Antibody substitutions against a tetratricopeptide repeat protein

The target is a tetratricopeptide repeat protein from Sphingomonas aerolata: MARRASRDHPDRSARAALDGRRSGADRWRAGARPWLERALAQTPADSKARAEVLEKLGRRAEAVKLVETLRSETPHDRSLAALHARLLITQGQPGRARTVLAQ

The starting antibody Fv, numbered sequentially along its heavy (H:) and light (L:) chains: VH: EVQLVESGGGLVQPGGSLRLSCAASGFTISDYWIHWVRQAPGKGLEWVAKINADLNIIYYADSVKGRFTISADTSKNTAYLQMNSLRAEDTAVYYCSRGTARKKSRGLDYWGQGTLVTVSS VL: DIQMTQSPSSLSASVGDRVTITCRASQDIYSYLAWYQQKPGKAPKLLIYSASTLQSGVPSRFSGSRSGTDFTLTISSLQPEDFATYYCQQYGNRRLRTFGQGTKVEIK

The predicted pose of the binder on its target:
């Protein structure tokens, strides 16, 4: 039953579009945005995946809010801490990122 | 001043329904988790449900899952607990309380006075 | 599911006594445990969060500690107003909250 996901490949399409570019303008490539919006609609509200999709959509403030909320409920989740730190670095707060990673 | 006021408790027959309200003042409910906790007469505290209204994230205790629905109306700064298919064991004082802010986990720092729900034939 | 085992279920003590109440978690909850005091007919009151941090306005005779999955609430010198039931609550699980069954403290 896995064929529909493999044919659409929303995460692959979004990843390919973003991996080919490192500037903020590249996040708006027409091929990637529709896939990211579909992925957002399908991610659980309480998931790291939703935060990652929000980040890729350039909705960084929403991604930070979600990660902070998830971490307040599971403060020792290392994968959430890594995502939180990445978001903080992107916001120009590397000192805060180091604090998050040091625990 | 932070306040939470529960209302909507009362007497109901088994299988019936009630809707509890938790009116908040002195803070914005979408900035916090809002919890329902109940206490049967002479018994301990039992956590029931919580909601983050800003992100629409909701969790329930197994004992109420499928029967109770927590919700919030941020324009009224009020949370709700819709209780359906009520049973005698749901008889309790129901408290609402303010939980963890998004950035810090600190337990349940403010509580309402409670509202009594009695499920009896 | 995380079970919280609280002991004792009740105790009697005199004013001035050191009182200790324990909770054990069935799995690791790190330091994410709170203690509450509840007096008859009233809502619970938060005393301690993060295992050992005193809530604002709580007297310094209350303290909390952690050793692994064992948590302790201590009242260093029991006062008459400390007659109450005490509950621990875990919040190390994002989805669920669990209370201990409570400890009733009676003043002799």
């Amino acid at each position: 039953m896995a064929r529909r996901a493999s044919r659409d490949h929303p995460d692959r399409s979004a990843r390919a579009a973003l991996d080919g570019r490192r500037s903020g303008a590249d996040r708006w490539r027409a091929g990637a945005r529709p896939w990211l919006e579909r992925a957002l609609a399908q991610t659980p509200a309480d998931s790291k995946a939703r935060a990652e999709v929000l980040e890729k959509l350039g909705r960084r403030a929403e991604a930070v809010k979600l990660v902070e909320t998830l971490r307040s409920e599971t403060p020792h989740d290392r994968s959430l801490a890594a995502l939180h730190a990445r978001l903080l670095i992107t916001q120009g707060q590397p000192g805060r990122a180091r604090t998050v990673l040091a625990q | 001043e932070v306040q939470l006021v529960e209302s909507g408790g009362g007497l109901v027959q088994p299988g019936g329904s009630l809707r509890l309200s938790c009116a908040a003042s002195g803070f914005t409910i979408s900035d916090y988790w809002i919890h329902w906790v109940r206490q049967a007469p002479g018994k301990g505290l039992e956590w029931v449900a919580k909601i983050n209204a800003d992100l629409n994230i909701i969790y329930y205790a197994d004992s109420v899952k499928g029967r109770f629905t927590i919700s919030a109306d941020t324009s009224k700064n009020t949370a709700y607990l819709q209780m359906n298919s009520l049973r005698a064991e749901d008889t309790a004082v129901y408290y609402c309380s303010r939980g963890t802010a998004r950035k810090k986990s600190r337990g349940l720092d403010y509580w309402g006075q409670g509202t009594l729900v009695t499920v009896s034939s | 599911d995380i079970q919280m085992t609280q002991s004792p279920s009740s105790l009697s003590a005199s004013v001035g006594d050191r009182v200790t109440i324990t909770c054990r978690a069935s799995q690791d909850i790190y330091s994410y445990l709170a203690w509450y005091q509840q007096k008859p007919g009233k809502a619970p009151k938060l005393l301690i969060y993060s295992a050992s941090t005193l809530q604002s306005g709580v007297p310094s005779r209350f303290s909390g500690s952690r050793s692994g999955t064992d948590f302790t609430l201590t009242i260093s010198s029991l006062q008459p107003e400390d007659f109450a039931t005490y509950y621990c609550q875990q919040y190390g699980n994002r989805r669920l909250r669990t209370f201990g069954q409570g400890t009733k403290v009676e003043i002799k």

Every structure and every shift in binding described here comes from computation, not from measurement.

1. H:Leu55Tyr + H:Asn56Lys ranks worse than the starting design, which remains the current lead. In CDR-H2, H:Leu55 rests against target Leu66 and Thr69, while H:Asn56 only grazes target Ala45. The variant cannot be placed reliably on the target, so its contacts offer no explanation, and neither substitution can be blamed individually.

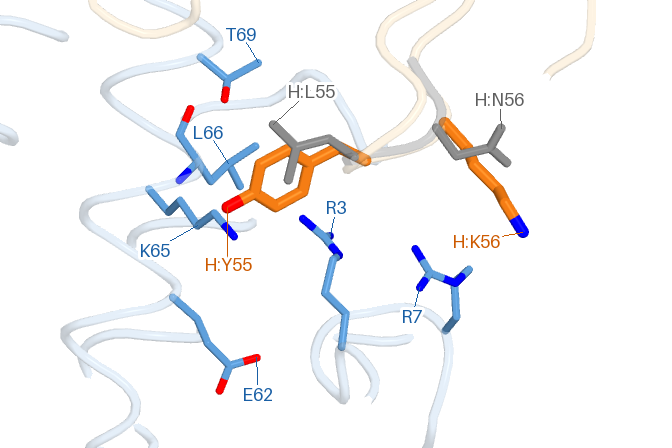
H:Leu55Tyr + H:Asn56Lys with target Glu62, Lys65, Leu66 and Thr69, showing old side chains in gray, new ones in orange and target residues in blue. In every panel, a dashed line is a polar contact in that particular model; the text goes by what most predictions agree on, which may be fewer bonds.

2. With H:Leu55Phe + H:Lys104Pro + H:Ser105Gly, predicted affinity rises, and this design becomes the current lead. H:Phe55 keeps the leucine's contacts with target Leu66 and Thr69 and extends to Lys65. In CDR-H3, H:Lys104 only brushes target Ser72, whereas the proline lies against Arg71 and Pro75. H:Gly105 gives up the serine's hydrogen bond to the target Ser72 backbone. Nearby, H:Trp33 gains a hydrogen bond to target Ser72, H:Asn52 meets target Thr69, and H:Ala101 bonds to Thr69 backbone to backbone, although H:Lys103 leaves target Glu68. A closer fit along the helix seems likely, but the credit cannot be divided among the substitutions.

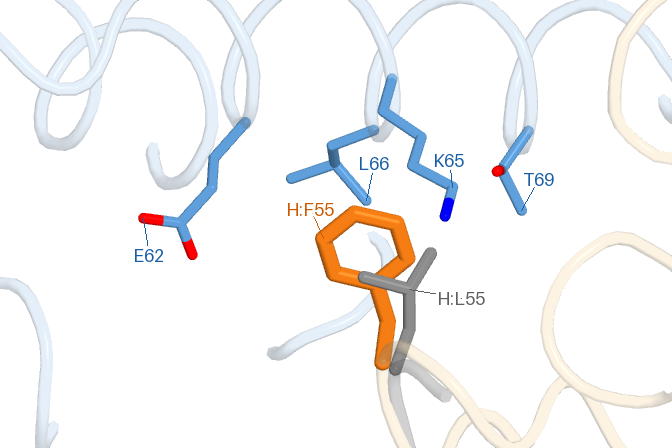
H:Leu55Phe with target Glu62, Lys65, Leu66 and Thr69.

3. H:Lys50Tyr + H:Gly105Leu + L:Tyr32Met is predicted to weaken binding relative to the current lead. H:Tyr50 touches and hydrogen-bonds to target Glu73, but a neutral side chain cannot replace the lysine's salt bridge. L:Met32 holds target Pro75 while losing the tyrosine's contact with His76. H:Leu105 adds a backbone hydrogen bond with target Ser72, and H:Pro104 slips off target Arg71. The missing charge pair and light-chain ring are both plausible costs.

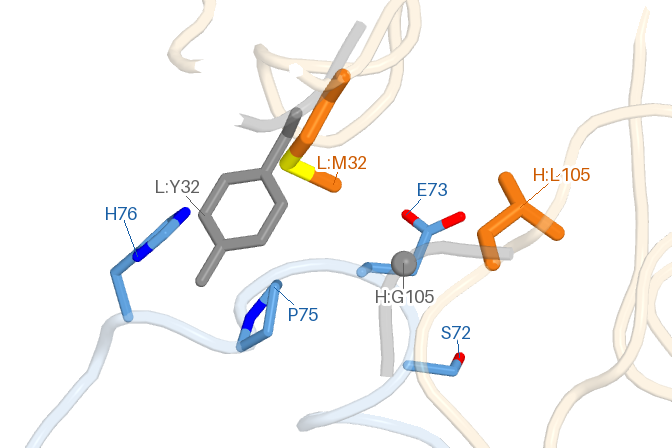
L:Tyr32Met and H:Gly105Leu with target Ser72, Glu73, Pro75 and His76.

4. H:Trp33Phe + H:Lys103Ser + L:Tyr32His ranks lower. In CDR-H1, H:Phe33 still covers target Thr69 and Glu73, but it lacks the indole nitrogen, and the hydrogen bonds to Ser72 and Glu73 disappear. L:His32 retains target Pro75 but not His76. H:Ser103 picks up target Arg71 and a backbone hydrogen bond with Glu68, apparently too little to compensate, especially as H:Pro104 and H:Asn52 also lose their packing.

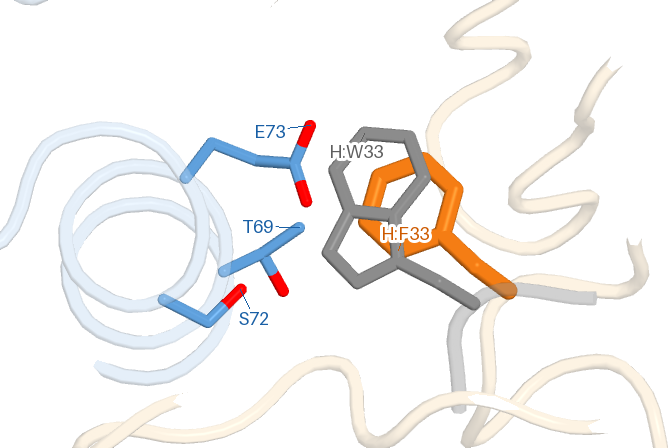
H:Trp33Phe beside target Thr69, Ser72 and Glu73.

5. For H:Phe55Trp + L:Tyr30Glu + L:Tyr32Phe, the modelled interface deteriorates. H:Trp55 keeps the phenylalanine's partners and also reaches target Leu54 and Glu62. In CDR-L1, L:Glu30 still meets target His76, and L:Phe32 still meets Pro75 and His76. The losses lie elsewhere, in the packing of H:Asp54, H:Ala101 and H:Pro104 against target Lys65, Thr69 and Arg71, respectively. The bigger ring may displace its neighbours, though the light-chain substitutions could equally be responsible.

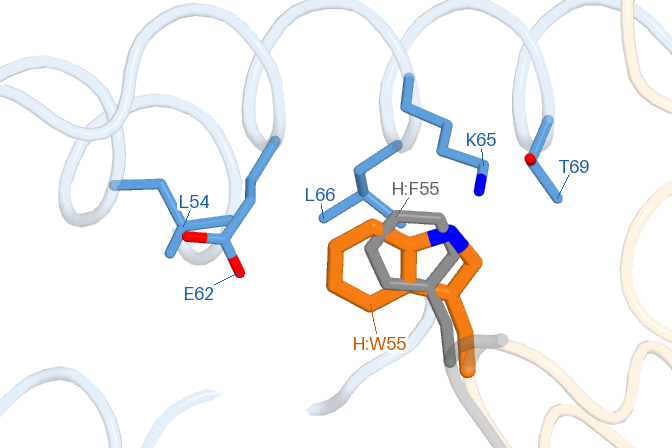
H:Phe55Trp with target Leu54, Glu62, Lys65, Leu66 and Thr69.

6. H:Trp33His + H:Ile57Asn + H:Pro104His ranks far worse. In the current lead, H:Trp33 engages target Thr69, Ser72 and Glu73, H:Ile57 leans on the target loop at Ala45 and Asp46, and H:Pro104 meets target Arg71 and Pro75. Making all of these side chains more polar probably strips away useful packing, but the variant has no dependable binding mode in which to check that.

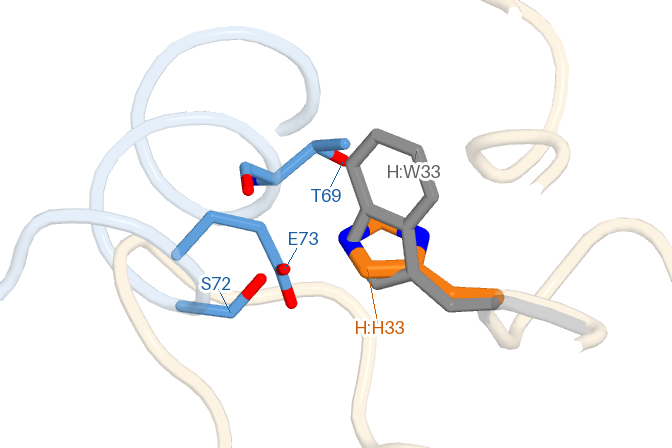
H:Trp33His, superimposed on the earlier design's pose, with target Thr69, Ser72 and Glu73.

7. With H:Phe55Lys + L:Tyr32Phe, predicted affinity falls sharply. A flexible, charged side chain replaces the ring lying across target Lys65, Leu66 and Thr69, and the light-chain ring on target Pro75 and His76 loses its hydroxyl. Putting a positive charge beside target Lys65 looks the more disruptive change. That inference rests on chemistry, since the modelled placement is too uncertain to read.

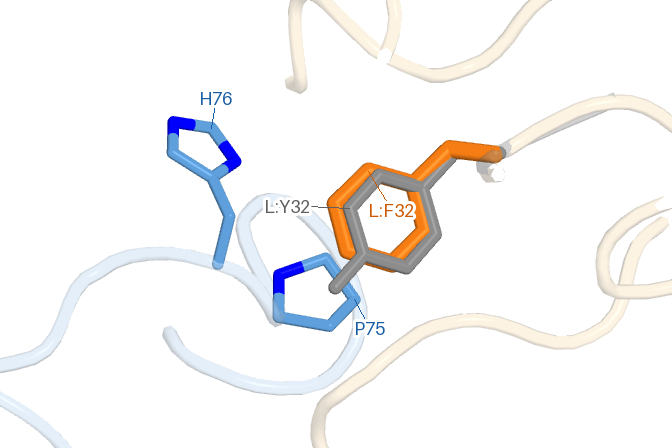
L:Tyr32Phe, overlaid on the earlier design's pose, with target Pro75 and His76.

8. H:Phe55Gln + H:Thr100Val + H:Arg102Val ranks much lower. H:Thr100 and H:Arg102 make only glancing contact in the current lead, both with target Ser72 and the arginine also with Glu68, whereas H:Phe55 is well seated on the helix. Trading that ring for a polar amide may be costly, and the β-branched valines could alter CDR-H3. No trustworthy complex emerges to separate these possibilities.

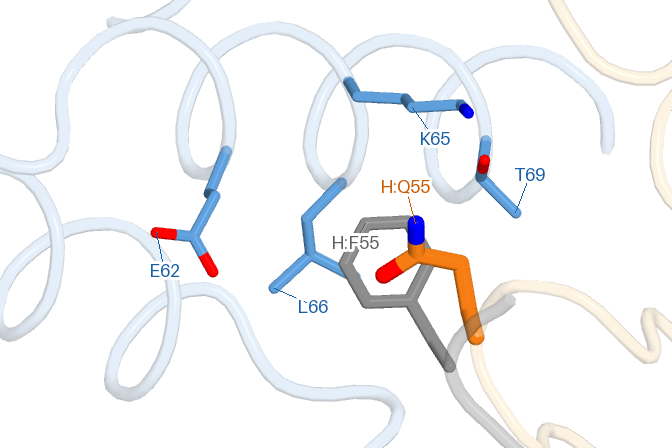
H:Phe55Gln with target Glu62, Lys65, Leu66 and Thr69.

9. H:Thr28Ser + H:Ser30Asn is predicted to strengthen binding, and both substitutions pass into the current lead. Neither original CDR-H1 residue touches the target consistently. H:Ser28 stays out of contact too, and H:Asn30 just reaches target Lys65. The visible gain is in CDR-H3, where H:Arg102 now hydrogen-bonds to the backbone of target Lys65. The benefit may therefore be indirect, through the way neighbouring loops settle.

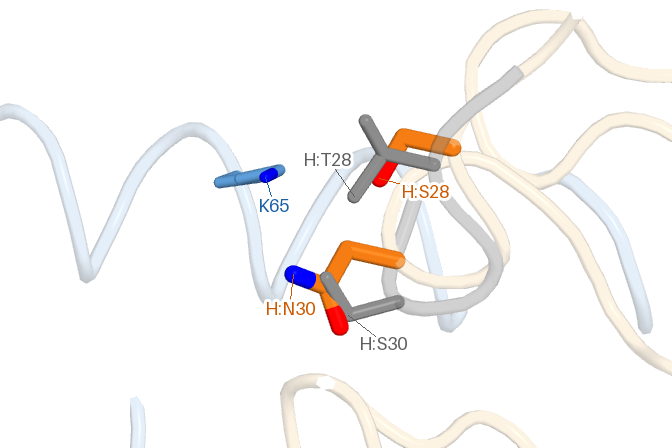
H:Ser30Asn and H:Thr28Ser with target Lys65.

10. With H:Phe55Leu + L:Tyr32Ile + L:Arg97Ser, the modelled interface deteriorates badly. Serine removes the salt bridge from L:Arg97 to target Glu73 and makes no lasting contact of its own. L:Ile32 loses target His76, and H:Leu55 misses target Glu62, which the phenylalanine reaches in the current lead. The H:Asp31 salt bridge to target Lys65 and the H:Trp33 hydrogen bond to target Glu73 also go. Despite some new contacts elsewhere, poorer pairing of these target charges is a likely contributor.

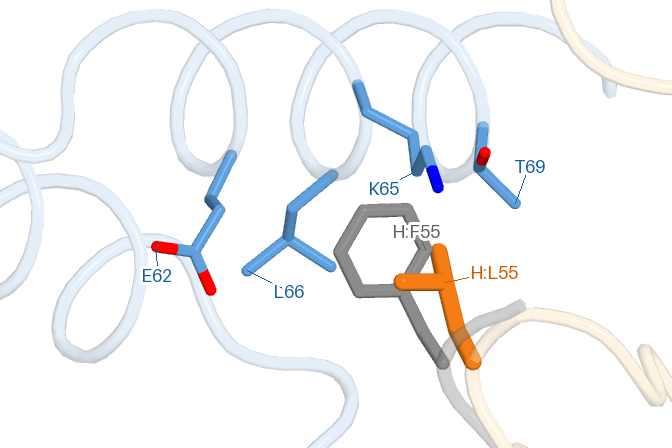
H:Phe55Leu against target Glu62, Lys65, Leu66 and Thr69.

11. H:Pro104Glu + H:Gly105Ser + L:Arg94Lys ranks far below the current lead. L:Lys94 touches target Thr74 as the arginine does, and H:Ser105 recovers its hydrogen bond to the target Ser72 backbone. H:Glu104, however, abandons the proline's contacts with target Arg71 and Pro75. H:Ala101 loses its backbone bond to target Thr69, H:Asp31 loses its salt bridge, and H:Lys103 approaches the like-charged target Arg96. This suggests that CDR-H3 sits less well without its Pro-Gly pair.

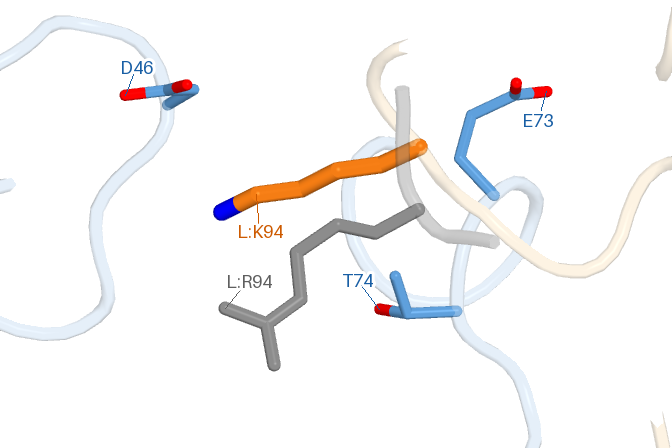
L:Arg94Lys with target Asp46, Glu73 and Thr74.

12. H:Ala101Tyr + H:Gly105Val is predicted to weaken binding greatly. H:Tyr101 spreads over target Lys65, Glu68 and Thr69 and hydrogen-bonds to Lys65, while H:Val105 presses on target Ser72, which the glycine only skims. In exchange, the alanine's backbone bond to target Thr69 is gone, H:Arg102 releases the target Lys65 backbone, and H:Phe55 lifts off target Glu62 and Thr69. Small residues here probably let the loop's main chain approach the helix.

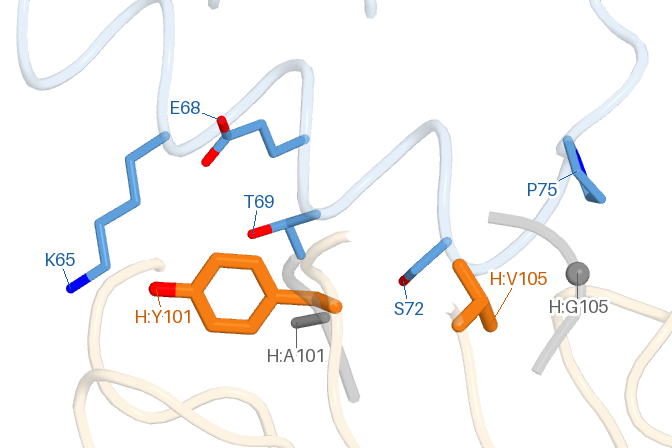
H:Ala101Tyr + H:Gly105Val with target Lys65, Glu68, Thr69, Ser72 and Pro75.

13. L:Asn93Val ranks higher and is carried forward in the current lead. Asparagine and valine alike make only marginal contact with target Glu73, so direct contacts do not explain the gain. Further along CDR-L3, L:Arg95 acquires a hydrogen bond to the target Asp46 backbone and takes over target Thr74 from L:Arg94. Valine may favor a loop shape that presents L:Arg95 better, outweighing the loss of the H:Trp33 hydrogen bond to target Glu73 and of H:Asp54 packing against target Lys65.

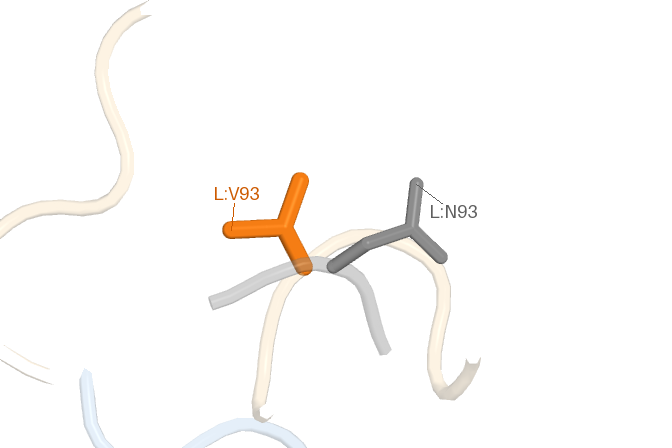
A close-up of L:Asn93Val.

14. With H:Phe55Thr alone, predicted affinity falls. Threonine still touches target Leu66 and Thr69 but no longer reaches Lys65, which also loses its salt bridge with H:Asp31. A close approach between the positive charges of H:Arg102 and target Lys65 disappears, without rescuing the design. This substitution isolates the position, and it suggests that the phenyl ring helps by covering the aliphatic stem of the target lysine.

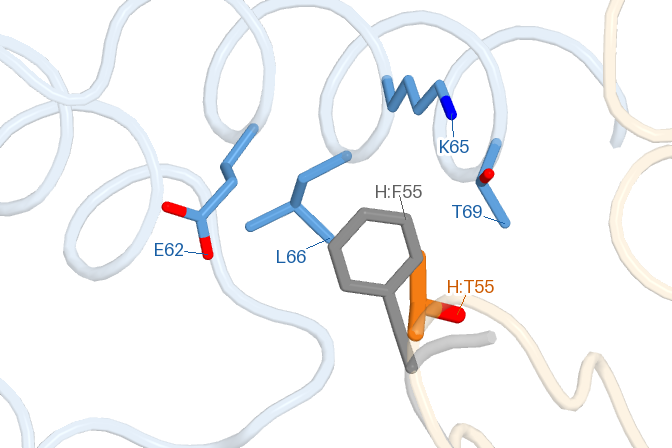
H:Phe55Thr beside target Glu62, Lys65, Leu66 and Thr69.

15. H:Pro104His ranks far worse. Locally the histidine looks comfortable, keeping target Pro75 and adding packing and a hydrogen bond with target Gln103, while H:Gly105 gains a backbone bond with target Ser72. But H:Arg102 loses its salt bridge to target Glu68 and its hydrogen bonds to Thr69 and the Lys65 backbone. Proline's value probably lies in restraining the loop so that this arginine stays engaged.

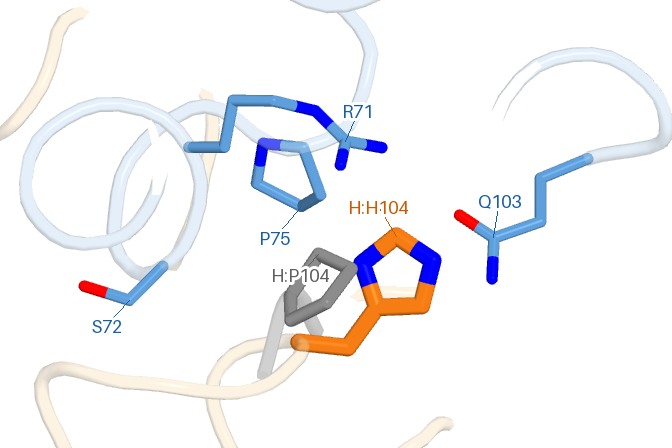
H:Pro104His with target Arg71, Ser72, Pro75 and Gln103.

16. L:Gly92Ile brings a large fall in predicted affinity. The glycine lies lightly along the target from Glu73 to His76, whereas isoleucine bears on His76. L:Arg95 loses its hold on target Thr74 and the Asp46 backbone, and L:Arg94 instead bonds to that backbone and touches target Glu73. A bulky side chain here seems to push CDR-L3 into a less favorable arrangement.

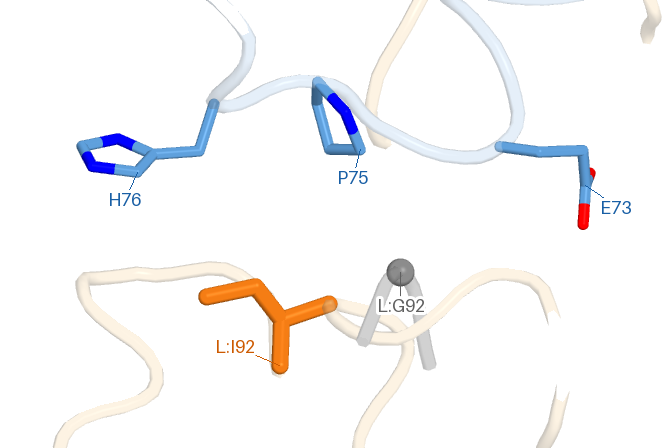
L:Gly92Ile with target Glu73, Pro75 and His76.

Design 13 is the best overall, ranking far better than the start, with a confidently predicted interface. It carries H:Thr28Ser + H:Ser30Asn + H:Leu55Phe + H:Lys104Pro + H:Ser105Gly + L:Asn93Val.

Its sequence: VH: EVQLVESGGGLVQPGGSLRLSCAASGFSINDYWIHWVRQAPGKGLEWVAKINADFNIIYYADSVKGRFTISADTSKNTAYLQMNSLRAEDTAVYYCSRGTARKPGRGLDYWGQGTLVTVSS VL: DIQMTQSPSSLSASVGDRVTITCRASQDIYSYLAWYQQKPGKAPKLLIYSASTLQSGVPSRFSGSRSGTDFTLTISSLQPEDFATYYCQQYGVRRLRTFGQGTKVEIK

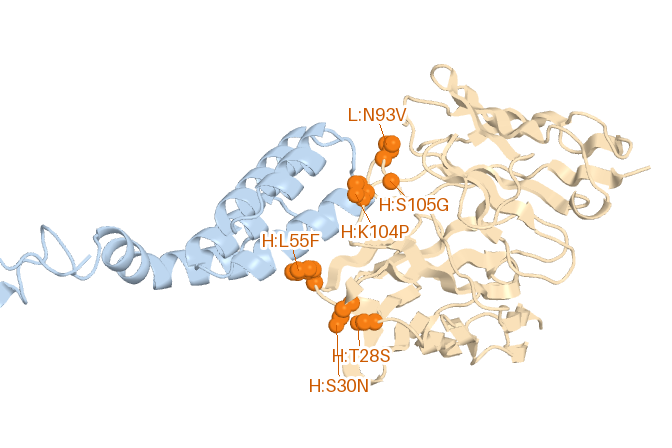
The whole final complex, with the target in pale blue, the binder in pale orange and side chains that differ from the start as orange spheres.

The predictions favor a binder that follows the target helix from Lys65 to Glu73 and pairs its charges. H:Asp31 and H:Asp54 meet target Lys65, H:Arg102 meets target Glu68, and H:Lys50 and L:Arg97 meet target Glu73. Aromatic residues supply much of the packing: H:Phe55 over target Lys65, Leu66 and Thr69, H:Trp33 over target Thr69 and Glu73 with a hydrogen bond to Ser72, and L:Tyr30 and L:Tyr32 at the target's Pro75 and His76 loop. H:Ile57, H:Tyr59 and L:Arg95 hold the target loop around Asp46.

They also favor residues that appear to set loop shape: small H:Ala101, H:Gly105 and L:Gly92, rigid H:Pro104, and β-branched L:Val93. The clearest things to avoid, each tested alone, are threonine in place of H:Phe55, histidine in place of H:Pro104 and isoleucine in place of L:Gly92. Removing a positive partner of target Glu73, or replacing H:Trp33 or L:Tyr32, also looks unfavorable, though only combined substitutions support that. On this target, a larger side chain that gains contacts of its own is often predicted to bind less well when its neighbours lose theirs.